Q: The target is a bacterial HicA family toxin of a type II toxin-antitoxin system: MTGMPVITSKIMIEFLSSLGFKQKRHKGSHKFFRHPDGRTTTVPDHKGEDLGRGITNKILKDAEVTINDFINWR

The starting antibody Fv, numbered sequentially along each chain, is: VH: EVQLVQSGAEVKKPGSSVKVSCKASGYTFTNIRIHWVRQAPGQGLEWIGEILVGNGNTKYNQKFKDRATLTVDKSTSTAYMELSSLRSEDTAVYYCARHDIIIPYFSLDVWGQGTLVTVSS VL: DIQMTQSPSSVSASVGDRVTITCKASQSVEDVLAWYQQKPGKSPKLLIYKAGNLQSGVPSRFSDSGSGTDFTLTISSLQPEDFATYFCQQLDKRPLTFGGGTKVEIK

Here is the predicted structure of the unmutated complex.
Amino acid sequence: MTGMPVITSKIMIEFLSSLGFKQKRHKGSHKFFRHPDGRTTTVPDHKGEDLGRGITNKILKDAEVTINDFINWR
Amino acid sequence: EVQLVQSGAEVKKPGSSVKVSCKASGYTFTNIRIHWVRQAPGQGLEWIGEILVGNGNTKYNQKFKDRATLTVDKSTSTAYMELSSLRSEDTAVYYCARHDIIIPYFSLDVWGQGTLVTVSS
Amino acid sequence: DIQMTQSPSSVSASVGDRVTITCKASQSVEDVLAWYQQKPGKSPKLLIYKAGNLQSGVPSRFSDSGSGTDFTLTISSLQPEDFATYFCQQLDKRPLTFGGGTKVEIK
């Protein structure tokens, strides 16, 4: 597996929105998202910073999709 | 064209187990959940549970949690529902149905043809 | 668990009639509701999902309305092939639950 693309919180939120996740609320710098089918995830929104690899993987796992699904979306 | 093809009818004795298969064709198997729903003769529909094909994660209707086991075999694009400790009231047609998880809504858009399971002594 | 109460349990109608079926949820399911048609000996067929979205290949005479707890399915001009049982399903909360069904019979 070659390197994972760099993903900002903004791009991740756009991807989640394309899958049908909607922002429900946030606590401080964390935004909470829910899909109509009950999936949920939280995206940290720290100004100007890229999402770390661990956080990116967790969000994709919560959304039940792969990095390839993200790449094909872009 | 997406299809879900289920295994054939089964006659079982009380106390035994049944395992129903649901083979997917014409679609990528990994971006779906397979749901299992049953219908007793002349009755409505009852949700048993669901399994995410990609990682095997399950959710069960609490009514069935102790007796139902959902599994997948990705190499054959096949989902399975096993129901143990069968009783006469488990006599029903068992359906599998597709839930595509990459679309922005939730629906069960493709259904298998159903598998009649008859439990009798 | 969310109970789905469907009415009427049956309806007799003539070809060309307007048929309306109602479905009431015991608590809000927002718009996460689907309608199915089931003919004898057949599996359910999805008609409408997420209130207002007609499944591909379903005739335009089928429509729905509602949100929250009260939903309706309408067949604007009943055809002979519409003789079937219709079910609503809420998909908002687990366990997923179905209405008891409405049998549409041709008079």

A: All structures and binding effects here are computed, and none has been checked by experiment.

Q: Heavy-chain P104 grazes target S18, L19, G20, H35 and P36. Does the P104V variant gain or lose affinity?

A: It loses predicted affinity, and the complex has no reliable pose. Proline's rigid ring may help shape CDR-H3.

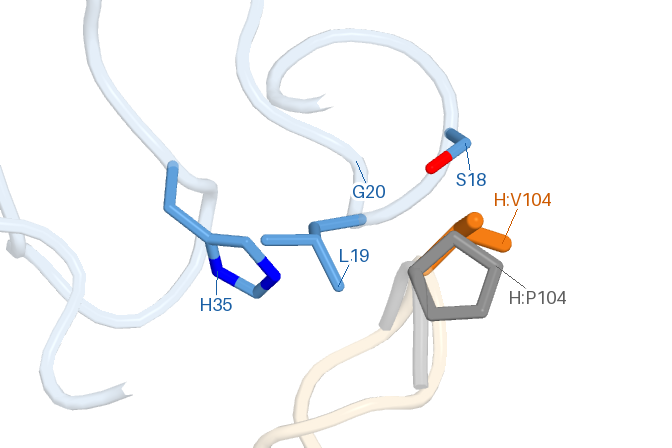
Heavy-chain P104V near target S18, L19, G20 and H35, with the old side chain gray, the new one orange and target residues blue. Only one of the repeated predictions is pictured each time, with dashes for its possible hydrogen bonds; the text counts only contacts that most of the models share.

Q: Heavy-chain Y105 only brushes target H35. Label Y105T as gain, loss or neutral.

A: A predicted loss, with the antibody's placement uncertain. So faint a contact hardly explains it; the ring may support the loop instead.

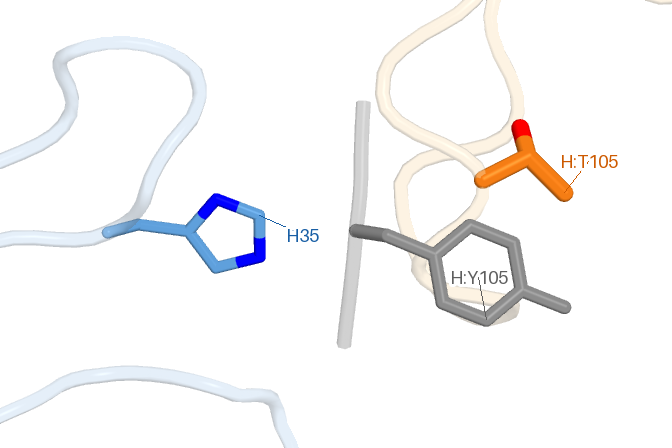
Heavy-chain Y105T overlaid on the earlier pose, with target H35.

Q: Heavy-chain F106 rests against target D37. Is binding preserved with F106H?

A: No, predicted binding is reduced, and no dependable pose emerges. Histidine's smaller, polar ring probably fits this target loop less well.

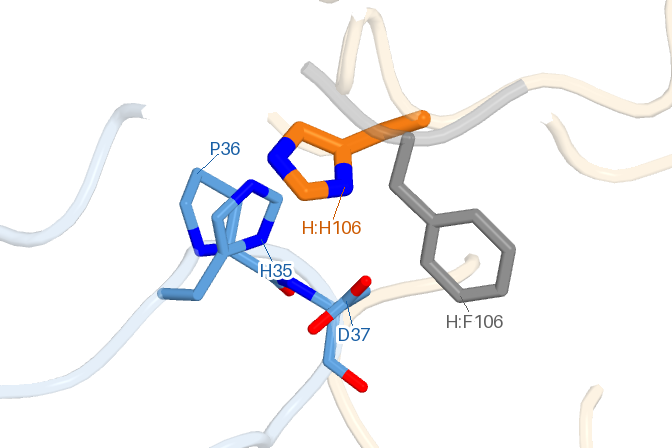
Heavy-chain F106H overlaid on the earlier pose, with target H35, P36 and D37.

Q: Light-chain V32, in CDR-L1, just reaches target P36. Does V32E favour or disfavour binding?

A: It favours binding in the prediction and replaces the start as the incumbent. Glutamate lies against P36, probably because its longer side chain closes the gap.

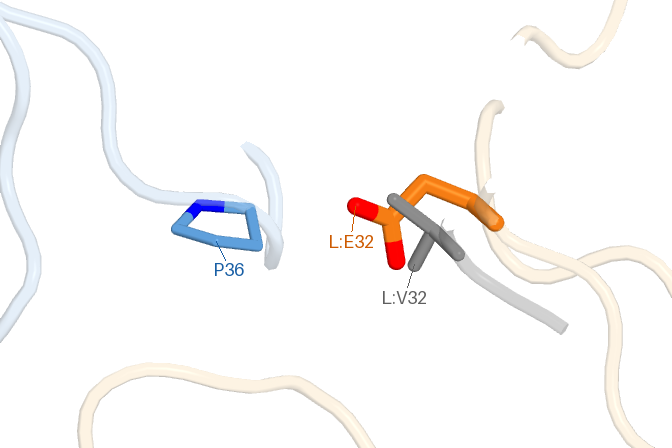
Light-chain V32E beside target P36.

Q: Heavy-chain I102 leans on L19 in a target helix. Tell me whether I102F gains or loses affinity.

A: Neither; predicted affinity is about the same, so the incumbent stays. Phenylalanine meets target V65 and D69 instead of L19. Heavy-chain R33 gains a hydrogen bond to the target's D37 backbone while heavy-chain N31 loses its bond to D69, so the changes may cancel.

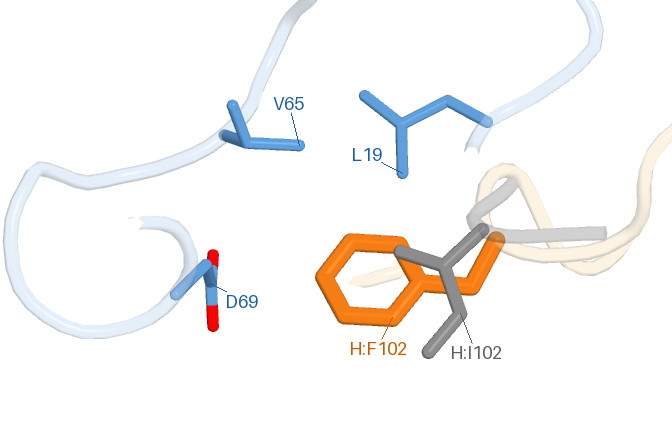
Heavy-chain I102F among target L19, V65 and D69.

Q: In this incumbent, heavy-chain F106 sits against target P36 and D37. How would you label F106H here?

A: A large predicted loss, without a trustworthy pose. Histidine may be too polar to replace phenylalanine against the proline ring.

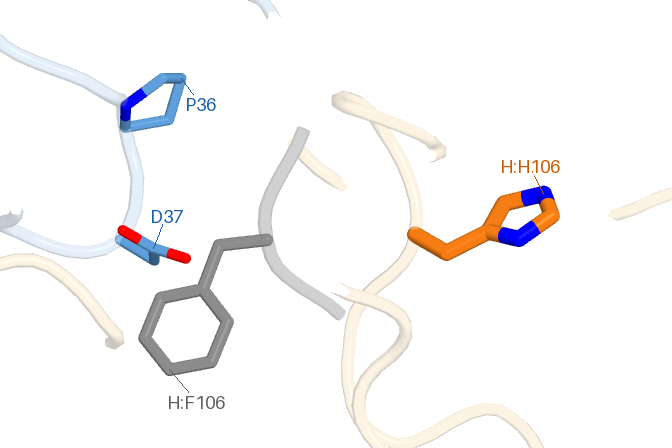
Heavy-chain F106H overlaid on the earlier pose, with target P36 and D37.

Q: Light-chain E32 lies against target P36. Does E32W preserve binding?

A: No, modelled binding falls. Tryptophan still meets P36, so contact alone doesn't explain it. Its bulk or the lost charge may matter.

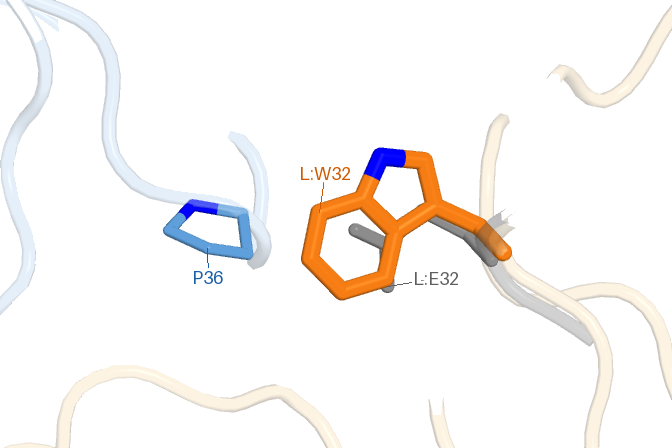
Light-chain E32W beside target P36.

Q: Comment on heavy-chain F106I, which swaps out the ring lying on target P36 and D37.

A: It is predicted to disfavour binding strongly, and the pose is unresolved. Hydrophobicity alone seems insufficient without the flat ring.

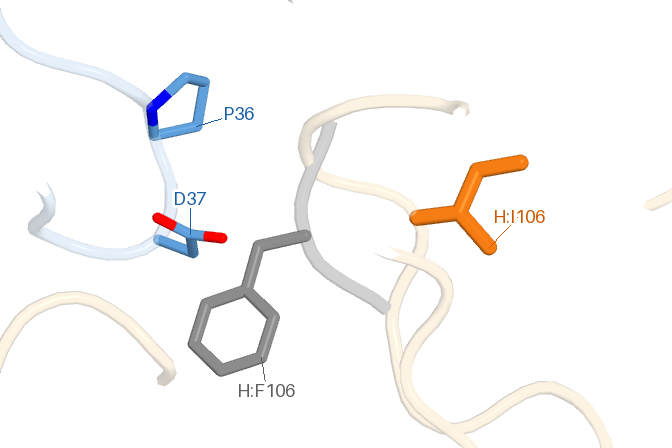
Heavy-chain F106I overlaid on the earlier pose, with target P36 and D37.

Q: Heavy-chain I102 contacts target L19. Does I102V gain or lose affinity?

A: Neither, by prediction, and the swap is not kept. Valine still contacts L19, suggesting that isoleucine's extra carbon adds little.

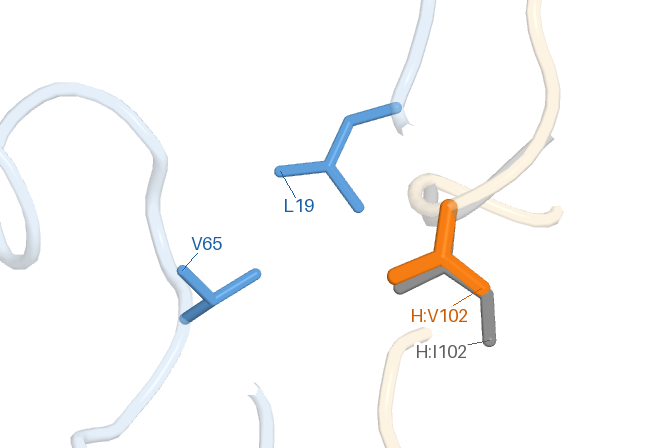
Heavy-chain I102V near target L19 and V65.

Q: Heavy-chain Y105 skims target H35. Is Y105T a gain, a loss or neutral on this incumbent?

A: A large computed loss, with no convincing pose. That suggests a structural role for tyrosine, which its target contacts cannot confirm.

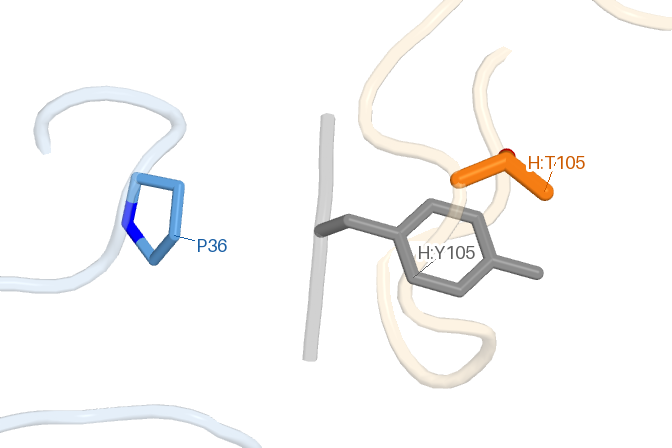
Heavy-chain Y105T overlaid on the earlier pose, with target P36.

Q: Is binding preserved when heavy-chain I102, against target L19, undergoes the swap I102M?

A: Preserved and greatly improved in the prediction; it joins light-chain V32E in the incumbent. Methionine keeps L19 and also reaches target V65 and D69. Its flexible, unbranched chain probably spans a patch that isoleucine, valine and phenylalanine each cover only partly.

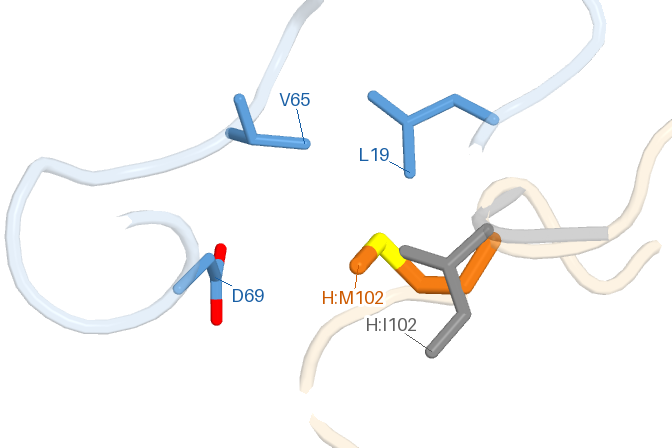
Heavy-chain I102M among target L19, V65 and D69.

Q: Light-chain D92, in CDR-L3, now has only glancing contact with R34 on a target strand. Does D92R favour or disfavour binding?

A: It is expected to do neither, so D92 stays. The variant forms a backbone hydrogen bond with R34 but brings positive charges together, effects that may offset each other.

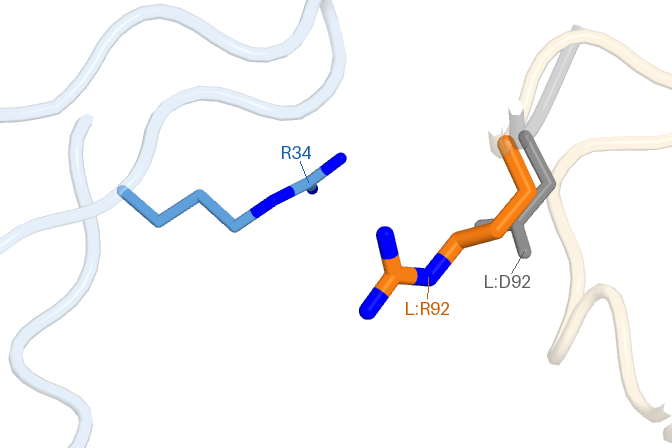
Light-chain D92R beside target R34.

Q: Heavy-chain I103 hydrogen-bonds through its backbone to target H35. Does I103N gain or lose affinity?

A: Neither; computed affinity hardly moves, and the incumbent stands. The bond persists, presumably because it doesn't depend on the side chain.

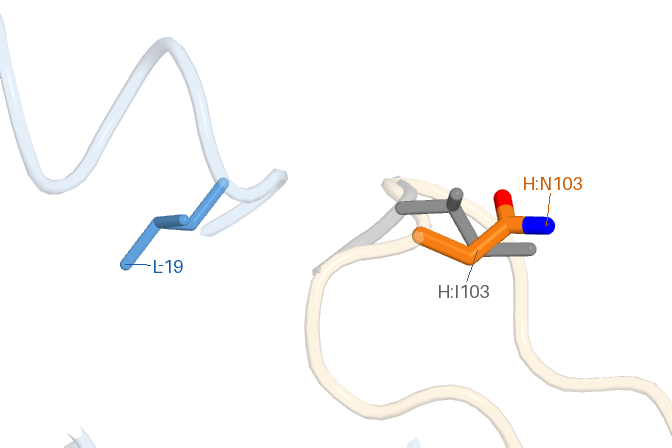
Heavy-chain I103N near target L19.

Q: With heavy-chain M102 in place, neighbouring F106 still covers target P36 and D37. Label F106I in this setting.

A: A large predicted loss, with no settled pose. Methionine's added contacts apparently cannot compensate for the missing ring.

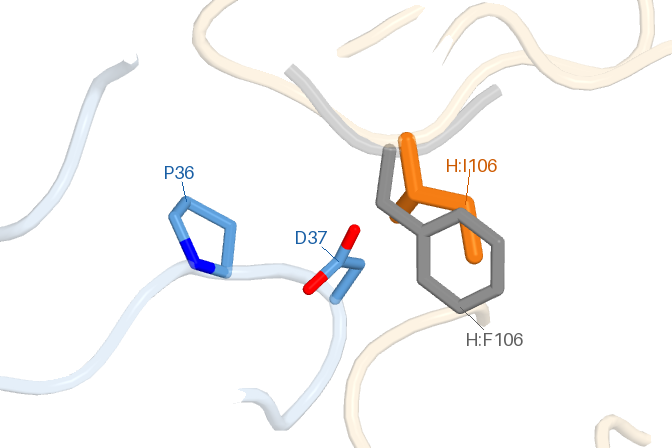
Heavy-chain F106I beside target P36 and D37.

Q: Light-chain R94 hydrogen-bonds to the backbone of target D37. Is binding preserved with R94H?

A: No, it is predicted to weaken. Histidine makes no consistent target contact and is probably too short to reach that backbone.

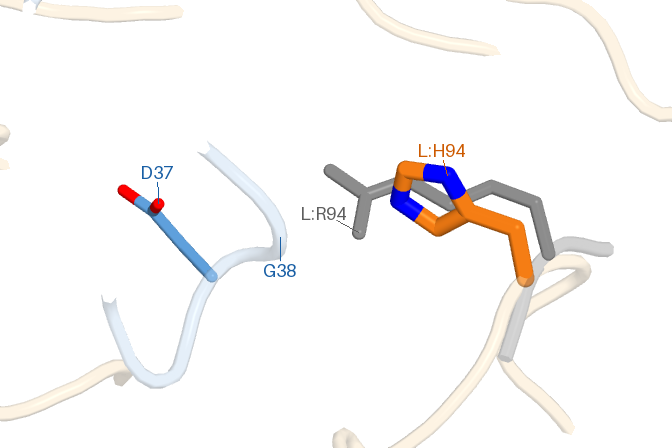
Light-chain R94H near target D37 and G38.

Q: Comment on heavy-chain F106Y, which adds a hydroxyl to the ring against target P36 and D37.

A: It strongly disfavours modelled binding, although tyrosine keeps those contacts. Heavy-chain H99 loses its hydrogen bond to D37, while heavy-chain R33 gains a salt bridge to it. The hydroxyl may upset the polar arrangement around that aspartate.

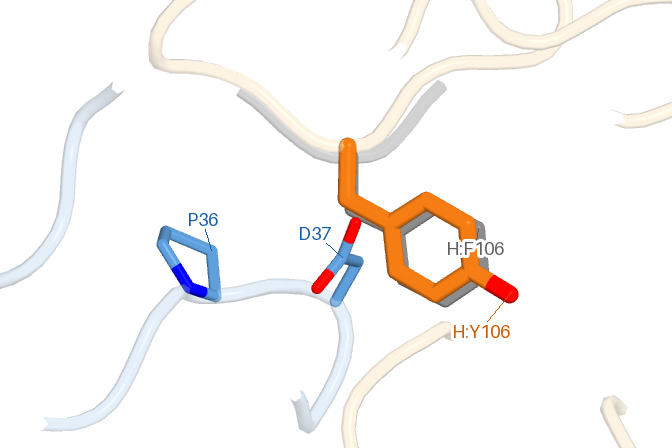
Heavy-chain F106Y beside target P36 and D37.

Q: Heavy-chain P104 lightly touches target L19, G20, H35 and P36. Does P104I gain or lose affinity?

A: It loses predicted affinity, even though isoleucine settles against G20. As with valine, the likely cost is losing proline's backbone constraint.

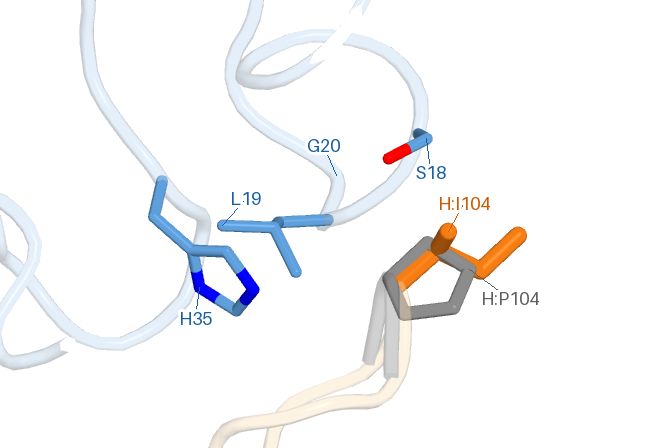
Heavy-chain P104I near target S18, L19, G20 and H35.

Q: Heavy-chain L52, in CDR-H2, presses on target E64. Is L52N a gain, a loss or neutral?

A: A predicted gain, and the variant becomes the incumbent. Asparagine hydrogen-bonds to E64, and heavy-chain I101 now also rests against target R39. An amide probably suits the charged carboxylate better than leucine's hydrocarbon does.

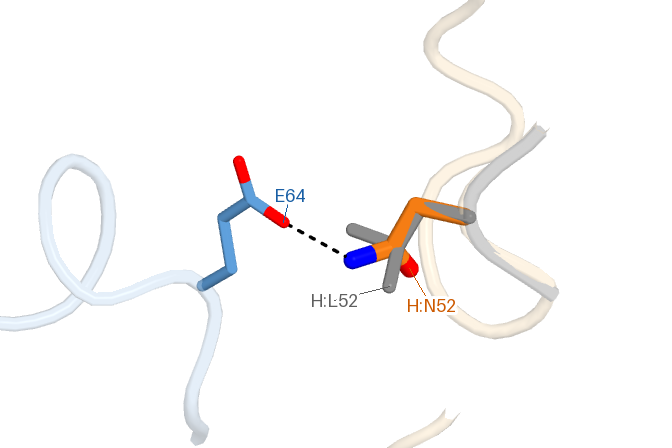
Heavy-chain L52N beside target E64.

Q: Which variant ranks highest overall?

A: The one combining light-chain V32E with heavy-chain I102M and L52N. It is predicted to bind far better than the start, with a confidently modelled interface. Its sequence is: VH: EVQLVQSGAEVKKPGSSVKVSCKASGYTFTNIRIHWVRQAPGQGLEWIGEINVGNGNTKYNQKFKDRATLTVDKSTSTAYMELSSLRSEDTAVYYCARHDIMIPYFSLDVWGQGTLVTVSS VL: DIQMTQSPSSVSASVGDRVTITCKASQSVEDELAWYQQKPGKSPKLLIYKAGNLQSGVPSRFSDSGSGTDFTLTISSLQPEDFATYFCQQLDKRPLTFGGGTKVEIK

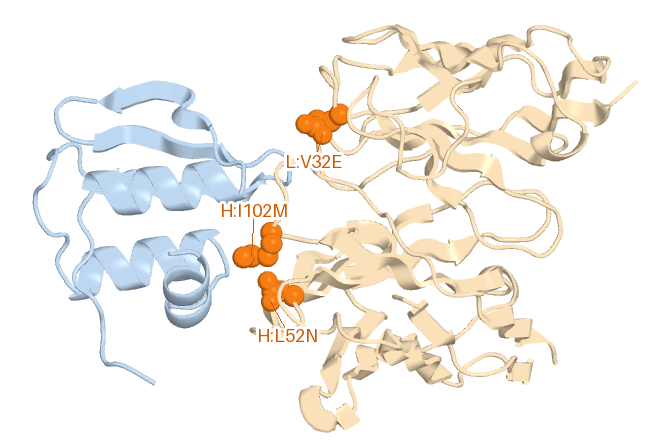
The final complex, with the target pale blue, the antibody pale orange and side chains that differ from the start as orange spheres.

Q: What does this target want from a binder?

A: The predictions favour a close fit around the target's P36 and D37 loop. That means phenylalanine at heavy-chain 106, with heavy-chain H99 hydrogen-bonding to D37 and the long light-chain R94 reaching its backbone. Glutamate is preferred to valine or tryptophan at light-chain 32, although its P36 contact is not prominent in the final complex.

They also favour flexible methionine at heavy-chain 102, spanning target L19, V65 and D69, and a hydrogen-bond donor, asparagine, at heavy-chain 52 facing target E64. Around these, heavy-chain R33 forms a salt bridge with E64, heavy-chain N31 bonds to D69, and the backbones of heavy-chain I101 and I103 bond to target R39 and H35 respectively.

Heavy-chain 103 tolerates asparagine and light-chain 92 tolerates arginine, without predicted benefit. The predictions argue against shortening light-chain R94, replacing heavy-chain F106 even with tyrosine, or swapping heavy-chain P104 and Y105, which appear to matter despite scarcely meeting the target.